Mutating a nanobody against a bacterial response regulator

The starting design is a nanobody that sits against the helices, loops and a strand of its target, a bacterial response regulator. All structures and changes in binding described here are computed predictions, unconfirmed by measurement.

Target sequence: MPKNIMIIDDEEDIRTYLMAVLEDNGFQTCTPAPEENVMDALQREQPDLVLLDIMMPQRSGISIFRDLRNTAEIEHVPVALISGIEKATGFFDGEIMPLLEGTDLTPPDGFIEKPIRIGQLLAVVEKILETKGEKGEFSD

Starting nanobody: QVQLQESGGGLVQPGGSLRLSCAASGSLISDYVVGWYRQPPGKQREWVATIWLADGTIYADSVKGRFAISRDNAKNTVYLQMNDLKPEDTAVYYCNARRLRVDSWGQGTQVTVSS

The two are predicted to dock like this:
Amino acid sequence: MPKNIMIIDDEEDIRTYLMAVLEDNGFQTCTPAPEENVMDALQREQPDLVLLDIMMPQRSGISIFRDLRNTAEIEHVPVALISGIEKATGFFDGEIMPLLEGTDLTPPDGFIEKPIRIGQLLAVVEKILETKGEKGEFSD
Amino acid sequence: QVQLQESGGGLVQPGGSLRLSCAASGSLISDYVVGWYRQPPGKQREWVATIWLADGTIYADSVKGRFAISRDNAKNTVYLQMNDLKPEDTAVYYCNARRLRVDSWGQGTQVTVSS
């Protein structure tokens, strides 16, 4: 059964590109419907991995990540961030680290630097899914 | 359960270099997101650098260009190469490995940058 990868990015061209590359490489893809609540899409689709673009001007990447990690049904879903290196640094240090302080929440699992290179994208996706698949096959 | 032990700390003059090691046992370090953190005297612990699954890296602005995190899977070890050290880099340095609900920390290694 092919792994299902959710793409959360407000730019249609980026979503279309990522879907094409991933589907050509044996994955299924999904994305929230236009104006759909992202958490509703996550609960409906139950993806094996989320690619989260934190450079979305109309959506808060930190809010989505926080809500995902705090929702029991989907808190285990791995997340790879998509961003430029400078924005990823600011996002991680200024947003993610304060959220994680004093908690057992899982940080993002991977990072895909823009401009997106197919080799990096696939390497990140495959490593994350390989690691999570091994843990999911064991009881606890 | 992964267990972590840091080493390589010490006293060094400004401008000097150190390489910290975070040796893992009990699990493969390649299956974890690994970070280096530091706690300066009298301050809260702060993030330094992270190496992701598939070996992407990011760094705090205060160390970018001076520090390099890397992973050696054959030795089951993550390193932090610290160059051009400054007095403000003085801290206890910790490595952290996270996976799912696993949050493992080492015991820390002291780095002191002083003339």

Numbering runs sequentially along each chain, with no antibody scheme. In the nanobody's CDR2 loop, W52 lies against target F92 and P108 through F111, while L53 and A54 meet target I128 and V124. Framework residues Y37 and W47 rest on target M97. CDR1 and CDR3 add salt bridges, from D31 to target K127 and from R101 to target E75. Every mutation is in the nanobody, and each variant is built on the running best, initially this design.

D31N+L53I+R101Y replaces both salt-bridging residues and the leucine against target I128. What is the predicted verdict: a help, a hindrance, or neither for binding?

Result: A large hindrance. The variant has no reliable placement on the target. Losing both charge pairs may be responsible, though the change at 53 could matter as much.

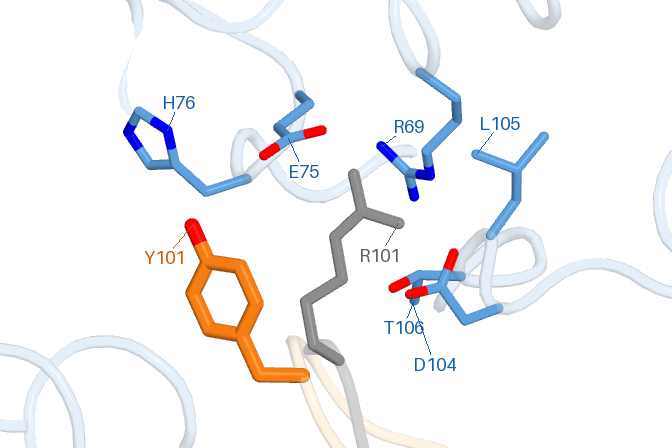
R101Y is laid onto the earlier pose, with the old side chain gray, the new one orange, and target residues including E75, H76 and D104 blue. Only one of the repeated predictions is pictured each time, with dashes for its possible hydrogen bonds; only those that persist from model to model count as bonds in the text.

W52L+I58E+R98L changes the tryptophan on the target's F92 and F111, an isoleucine grazing its I85, T89 and F92, and an arginine hydrogen-bonded to its L105 backbone. What does this do to the modelled strength of the complex?

Result: Weakens it greatly. No convincing pose emerges. Removing an aromatic ring and putting a charge beside a hydrophobic patch are both plausible causes.

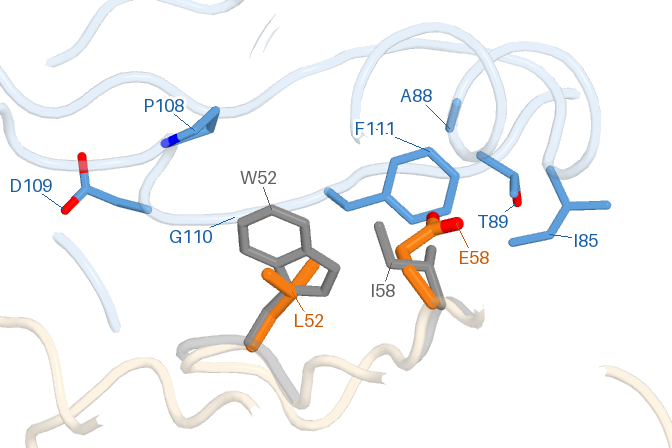
W52L+I58E is overlaid on the earlier pose near target I85, T89 and P108 through F111.

D31 pairs with target K127 and rests on T131, while nanobody R99 only brushes target T131 and K135. Which direction does predicted binding move with D31Y+R99G?

Result: Nowhere; it stays about flat. Y31 lies against target K135, and the backbones of G99 and L53 hydrogen-bond to target T106 and D109, respectively. These gains may offset the lost salt bridge. The starting design remains the running best.

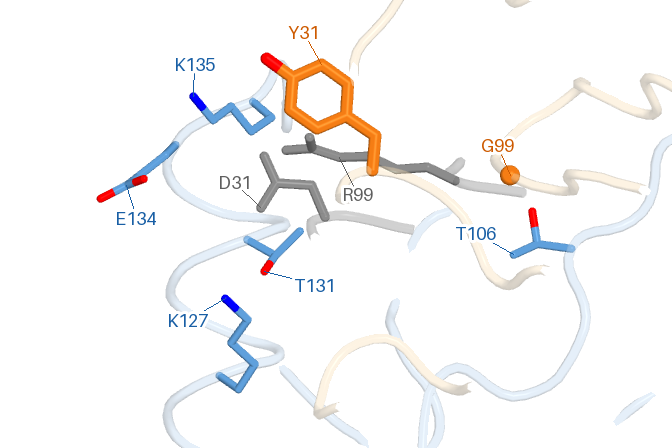
D31Y+R99G appears with target T106, K127, T131 and K135.

D31F+A54E removes the same salt bridge and replaces the alanine against target V124. Does it reduce predicted binding?

Result: Yes, sharply, and the pose becomes uncertain. Since an aromatic residue at 31 is tolerated in the previous variant, suspicion falls on A54E, which brings a larger, charged side chain to a nonpolar contact.

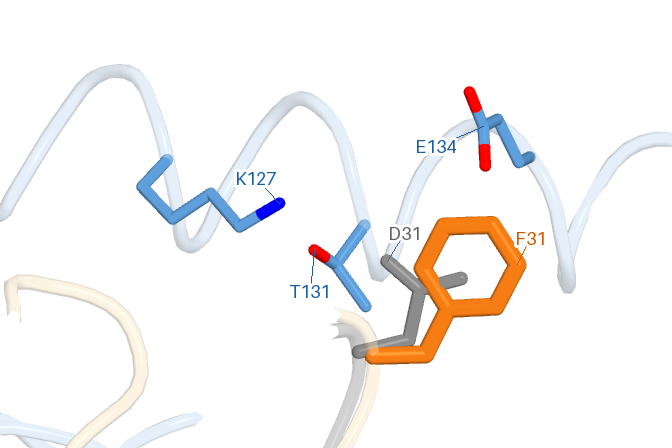
D31F is overlaid on the earlier pose beside target K127, T131 and E134.

W52V+R99T alters the tryptophan covering target F92 and P108 through F111, plus the arginine skimming target T131 and K135. Is it expected to help, hinder, or do neither?

Result: It hinders badly, leaving no dependable pose. R99 has already been replaced without overall cost, so the likelier trouble is that valine is too small to cover the tryptophan's patch.

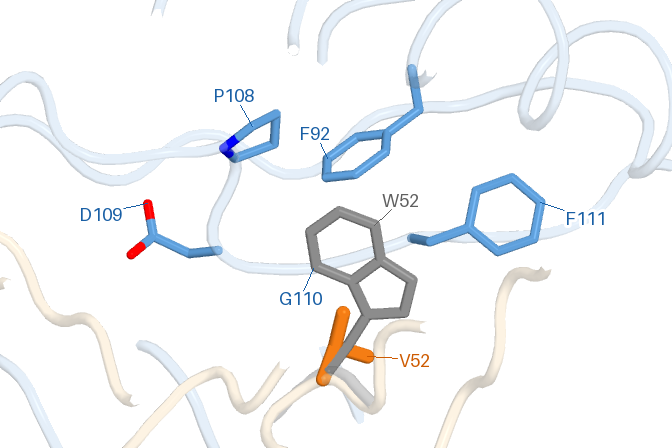
W52V is set on the earlier pose among target F92 and P108 through F111.

L53 leans on target I128, and R101 pairs with target E75. What does L53A+R101Y do to the computed strength of the complex?

Result: Weakens it severely. The nanobody cannot be placed with confidence. Trimming a hydrophobic contact and removing a salt bridge could each contribute, but as in the first variant, these positions change together.

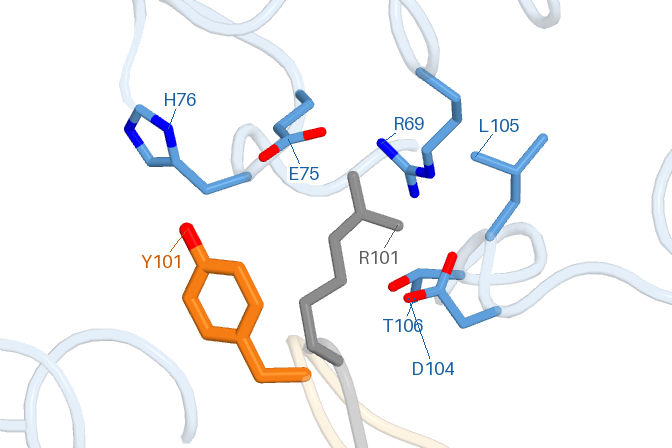
R101Y is overlaid on the earlier pose near target R69, E75 and H76.

D31N+W52F changes the aspartate paired with target K127 and the tryptophan on the target's P108 through F111 stretch. Which way does predicted binding move?

Result: Upward, by a lot, and this variant becomes the running best. The pose shifts. N31 hydrogen-bonds to target K127, F52 keeps the stretch but loses target F92, and L53 gains a backbone-to-backbone hydrogen bond with target D109. The smaller ring may let CDR2 settle closer, although neither mutation is tested alone.

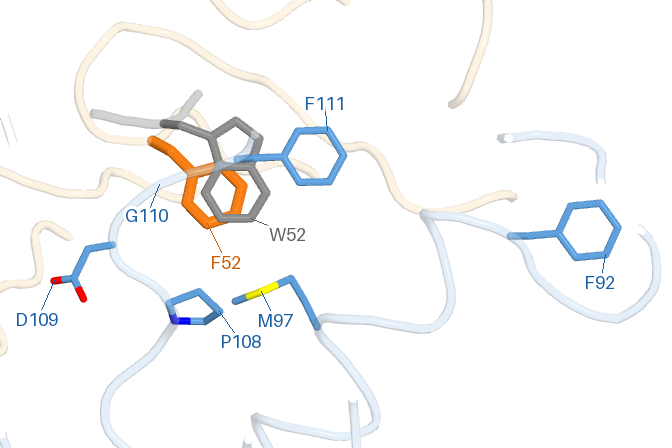
W52F is shown with target F92, M97 and P108 through F111.

L53 now touches target D109, I128 and T131, and L100 rests on target H76. Does L53I+L100M reduce modelled binding?

Result: Yes, greatly. I53 keeps the backbone bond but loses target I128 and T131, M100 merely grazes target T106, and N31 loses its bond to target K127. Isoleucine branches closer to the backbone than leucine and may fit the target helix poorly.

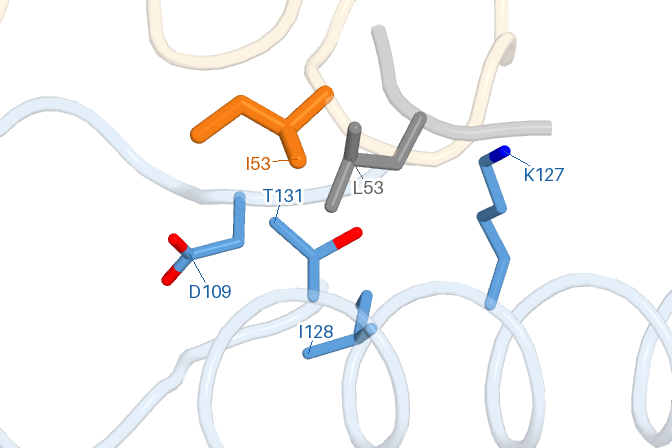
L53I appears beside target D109, K127, I128 and T131.

S27 has no lasting contact, and G56 only skims target F111. What is the computed verdict on S27L+G56W: help, hindrance, or neither?

Result: A major hindrance. L27 stays free, while W56 meets target I85, F111 and E113. The pose shifts, R99 gains a salt bridge to target D109, and I58 loses its hold on target F111. The bulky ring may displace better packing, so added contacts need not mean a better fit.

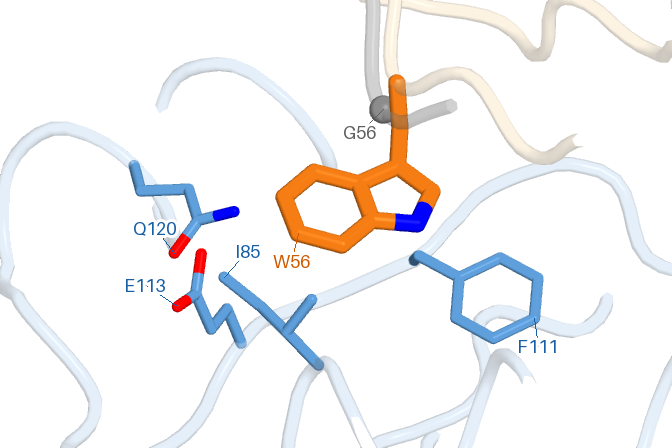
G56W is drawn with target I85, F111, E113 and Q120.

F52 covers target P108 through F111, and L53 holds target D109, I128 and T131. What does F52E+L53W do to the predicted strength of the complex?

Result: Weakens it drastically, with no trustworthy pose. Glutamate would put negative charge near target D109, and tryptophan may be too large for leucine's place.

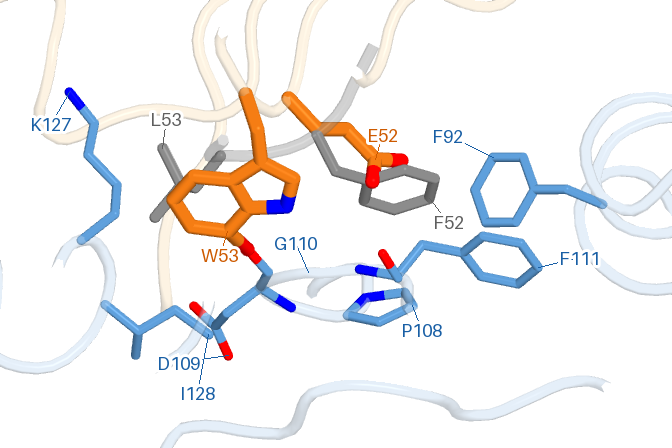
F52E+L53W is shown with target F92, D109, F111 and I128.

L28 makes no consistent contact, while L100 lies against target H76. Which direction does computed binding move with L28S+L100G?

Result: Upward, and both mutations join the running best. S28 remains out of contact, G100 lightly touches target T106 and K132, and R99 settles against target T131. These contacts do not clearly explain the gain, though glycine may let CDR3 bend more comfortably.

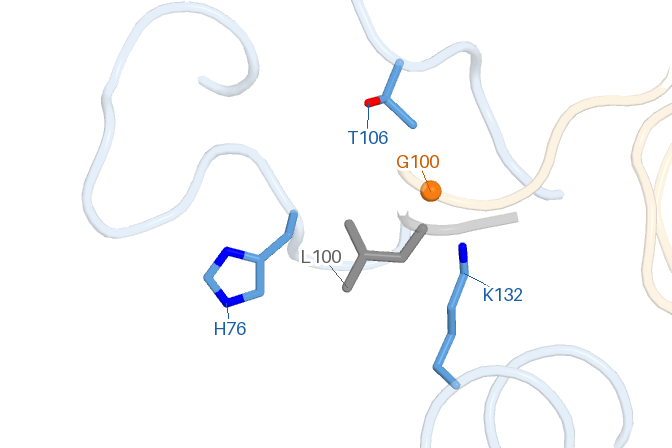
L100G appears with target H76, T106 and K132.

N31 hydrogen-bonds to target K127 and T131, and L53 sits against target D109, I128 and T131. Does N31R+L53M reduce expected binding?

Result: Yes, by a wide margin. R31 forms salt bridges with target E134 and E137 instead, while M53 keeps the backbone bond and most of leucine's contacts. Salt bridges from a long, flexible side chain may be a poor exchange for asparagine's bonds, but methionine could share the blame.

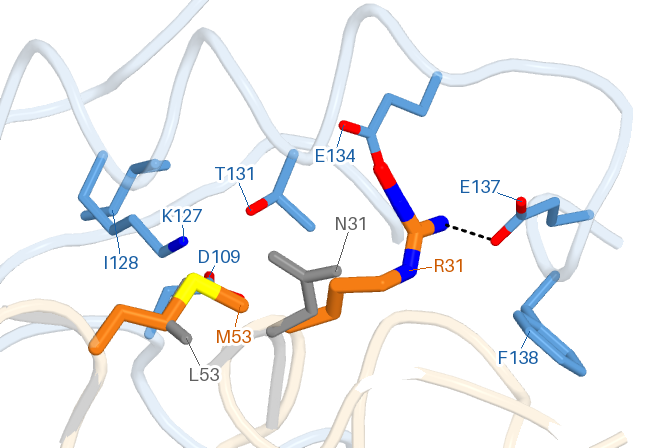
N31R+L53M is drawn with target D109, K127, I128, E134 and E137.

S30 and Y32 hydrogen-bond to target K127 and D140, respectively, and R99 rests on target T131 and F138. Is S30H+Y32L+R99Y predicted to be a help, a hindrance, or neither?

Result: A hindrance. H30 only brushes target K127, L32 finds no stable partner, and Y99 skims target K135, G136 and F138. Trading hydrogen bonds and packing for glancing contacts probably accounts for the decline.

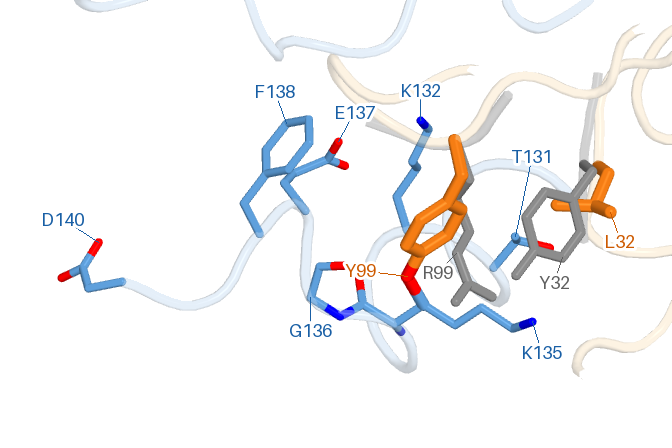
Y32L+R99Y is shown near target T131, K135, F138 and D140.

I58 touches target F92 and F111, R98 hydrogen-bonds to the target's L105 backbone, and D103 has no regular partner. What does I58L+R98N+D103K do to the modelled strength of the complex?

Result: Strengthens it, making this the running best. L58 keeps both aromatic contacts and adds target A88. N98 lies on target T106 and P107, while K103 takes over the bond to target L105. Fuller hydrophobic packing may help, as may replacing a negative charge near the target's acidic loop, but the contributions cannot be separated.

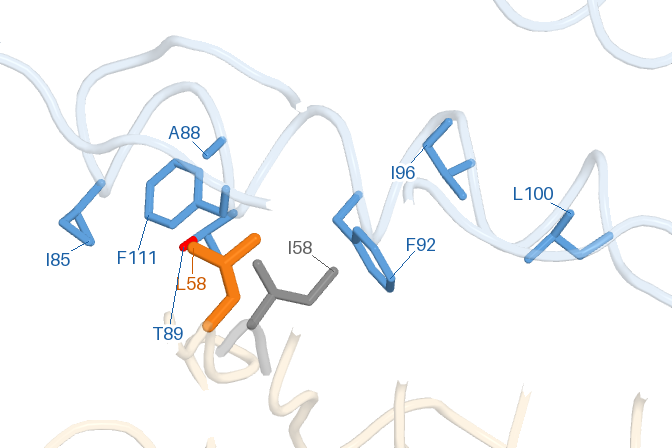
I58L appears among target I85, A88, F92 and F111.

F52 now spans target F92 and P108 through F111, while L53 bonds to target D109 and touches I128 and T131. Which way does predicted binding move with F52N+L53T?

Result: Steeply downward. The nanobody adopts a different pose, with N52 against target M39 and D67, and T53 hydrogen-bonded to that same aspartate. Small polar residues apparently cannot anchor CDR2 at the original site.

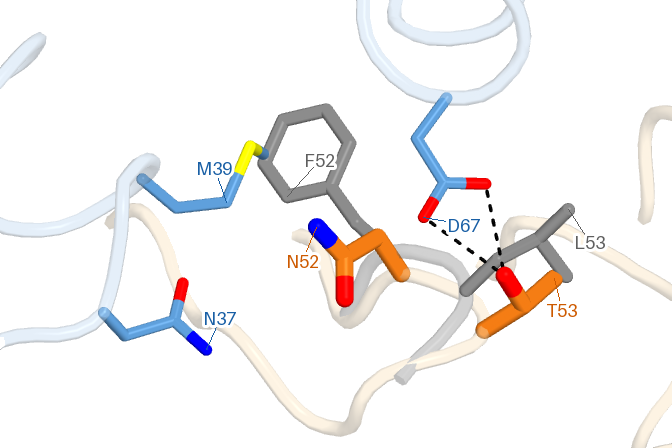
F52N+L53T is shown near target N37, M39 and D67, with the old binder laid onto the new pose.

L53M+L58Q replaces the leucine on target I128 and T131 and the leucine on target A88, F92 and F111. Does it reduce computed binding?

Result: Yes, heavily. Q58 retains the aromatic contacts and hydrogen-bonds to target E113, but the pose shifts. The backbone bond to target D109 passes from position 53 to A54, and S30 and N31 lose their hydrogen bonds. The new polar contacts seem unable to repay the loosened grip on the target helix.

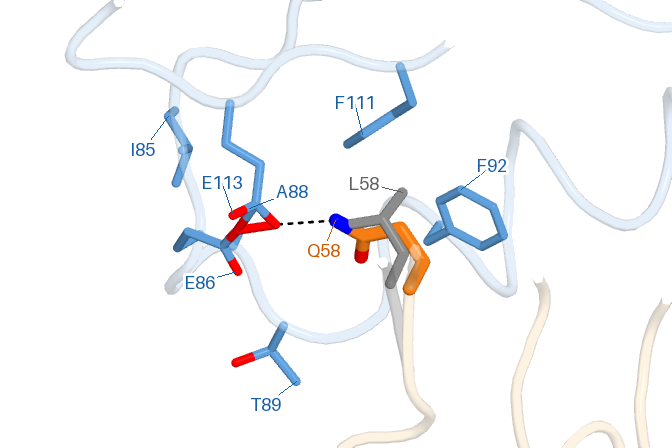
L58Q is drawn with target A88, F92, F111 and E113.

The best design overall is D31N+W52F+L28S+L100G+I58L+R98N+D103K. It has a confidently modelled interface and is predicted to bind far better than the start.

Final sequence: QVQLQESGGGLVQPGGSLRLSCAASGSSISNYVVGWYRQPPGKQREWVATIFLADGTLYADSVKGRFAISRDNAKNTVYLQMNDLKPEDTAVYYCNANRGRVKSWGQGTQVTVSS

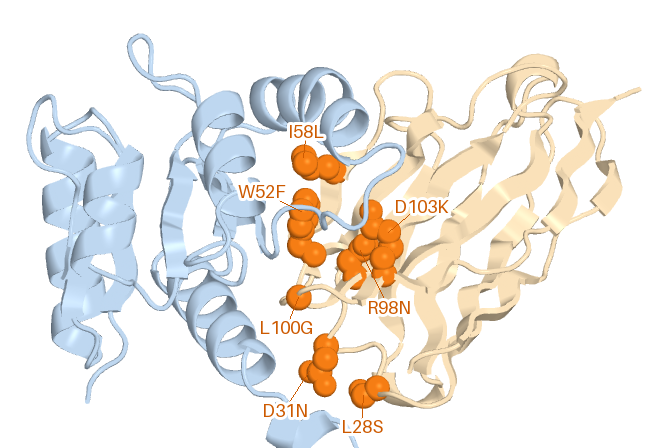
The whole final complex shows the target in pale blue, the nanobody in pale orange, and side chains that differ from the start as orange spheres.

For this target, the predictions favor a hydrophobic CDR2 anchor. That means an aromatic residue at 52, phenylalanine in the best design, over target F92 and P108 through F111. It also means leucine at 53, reaching target I128 and T131 while its backbone bonds to target D109. A small residue at 54 and leucine at 58 complete the patch, supported by framework Y37 and W47.

Around that anchor, they favor asparagine at 31 for hydrogen bonds to target K127 and T131, and a CDR3 that follows target L105 through P107 using N98, G100 and K103, with R101 paired to target E75. They disfavor nonaromatic residues at 52, replacements for L53, bulk at 56, a negative charge at 54, and polar or charged side chains at 58. Because every variant combines mutations, these preferences for individual positions remain inferences.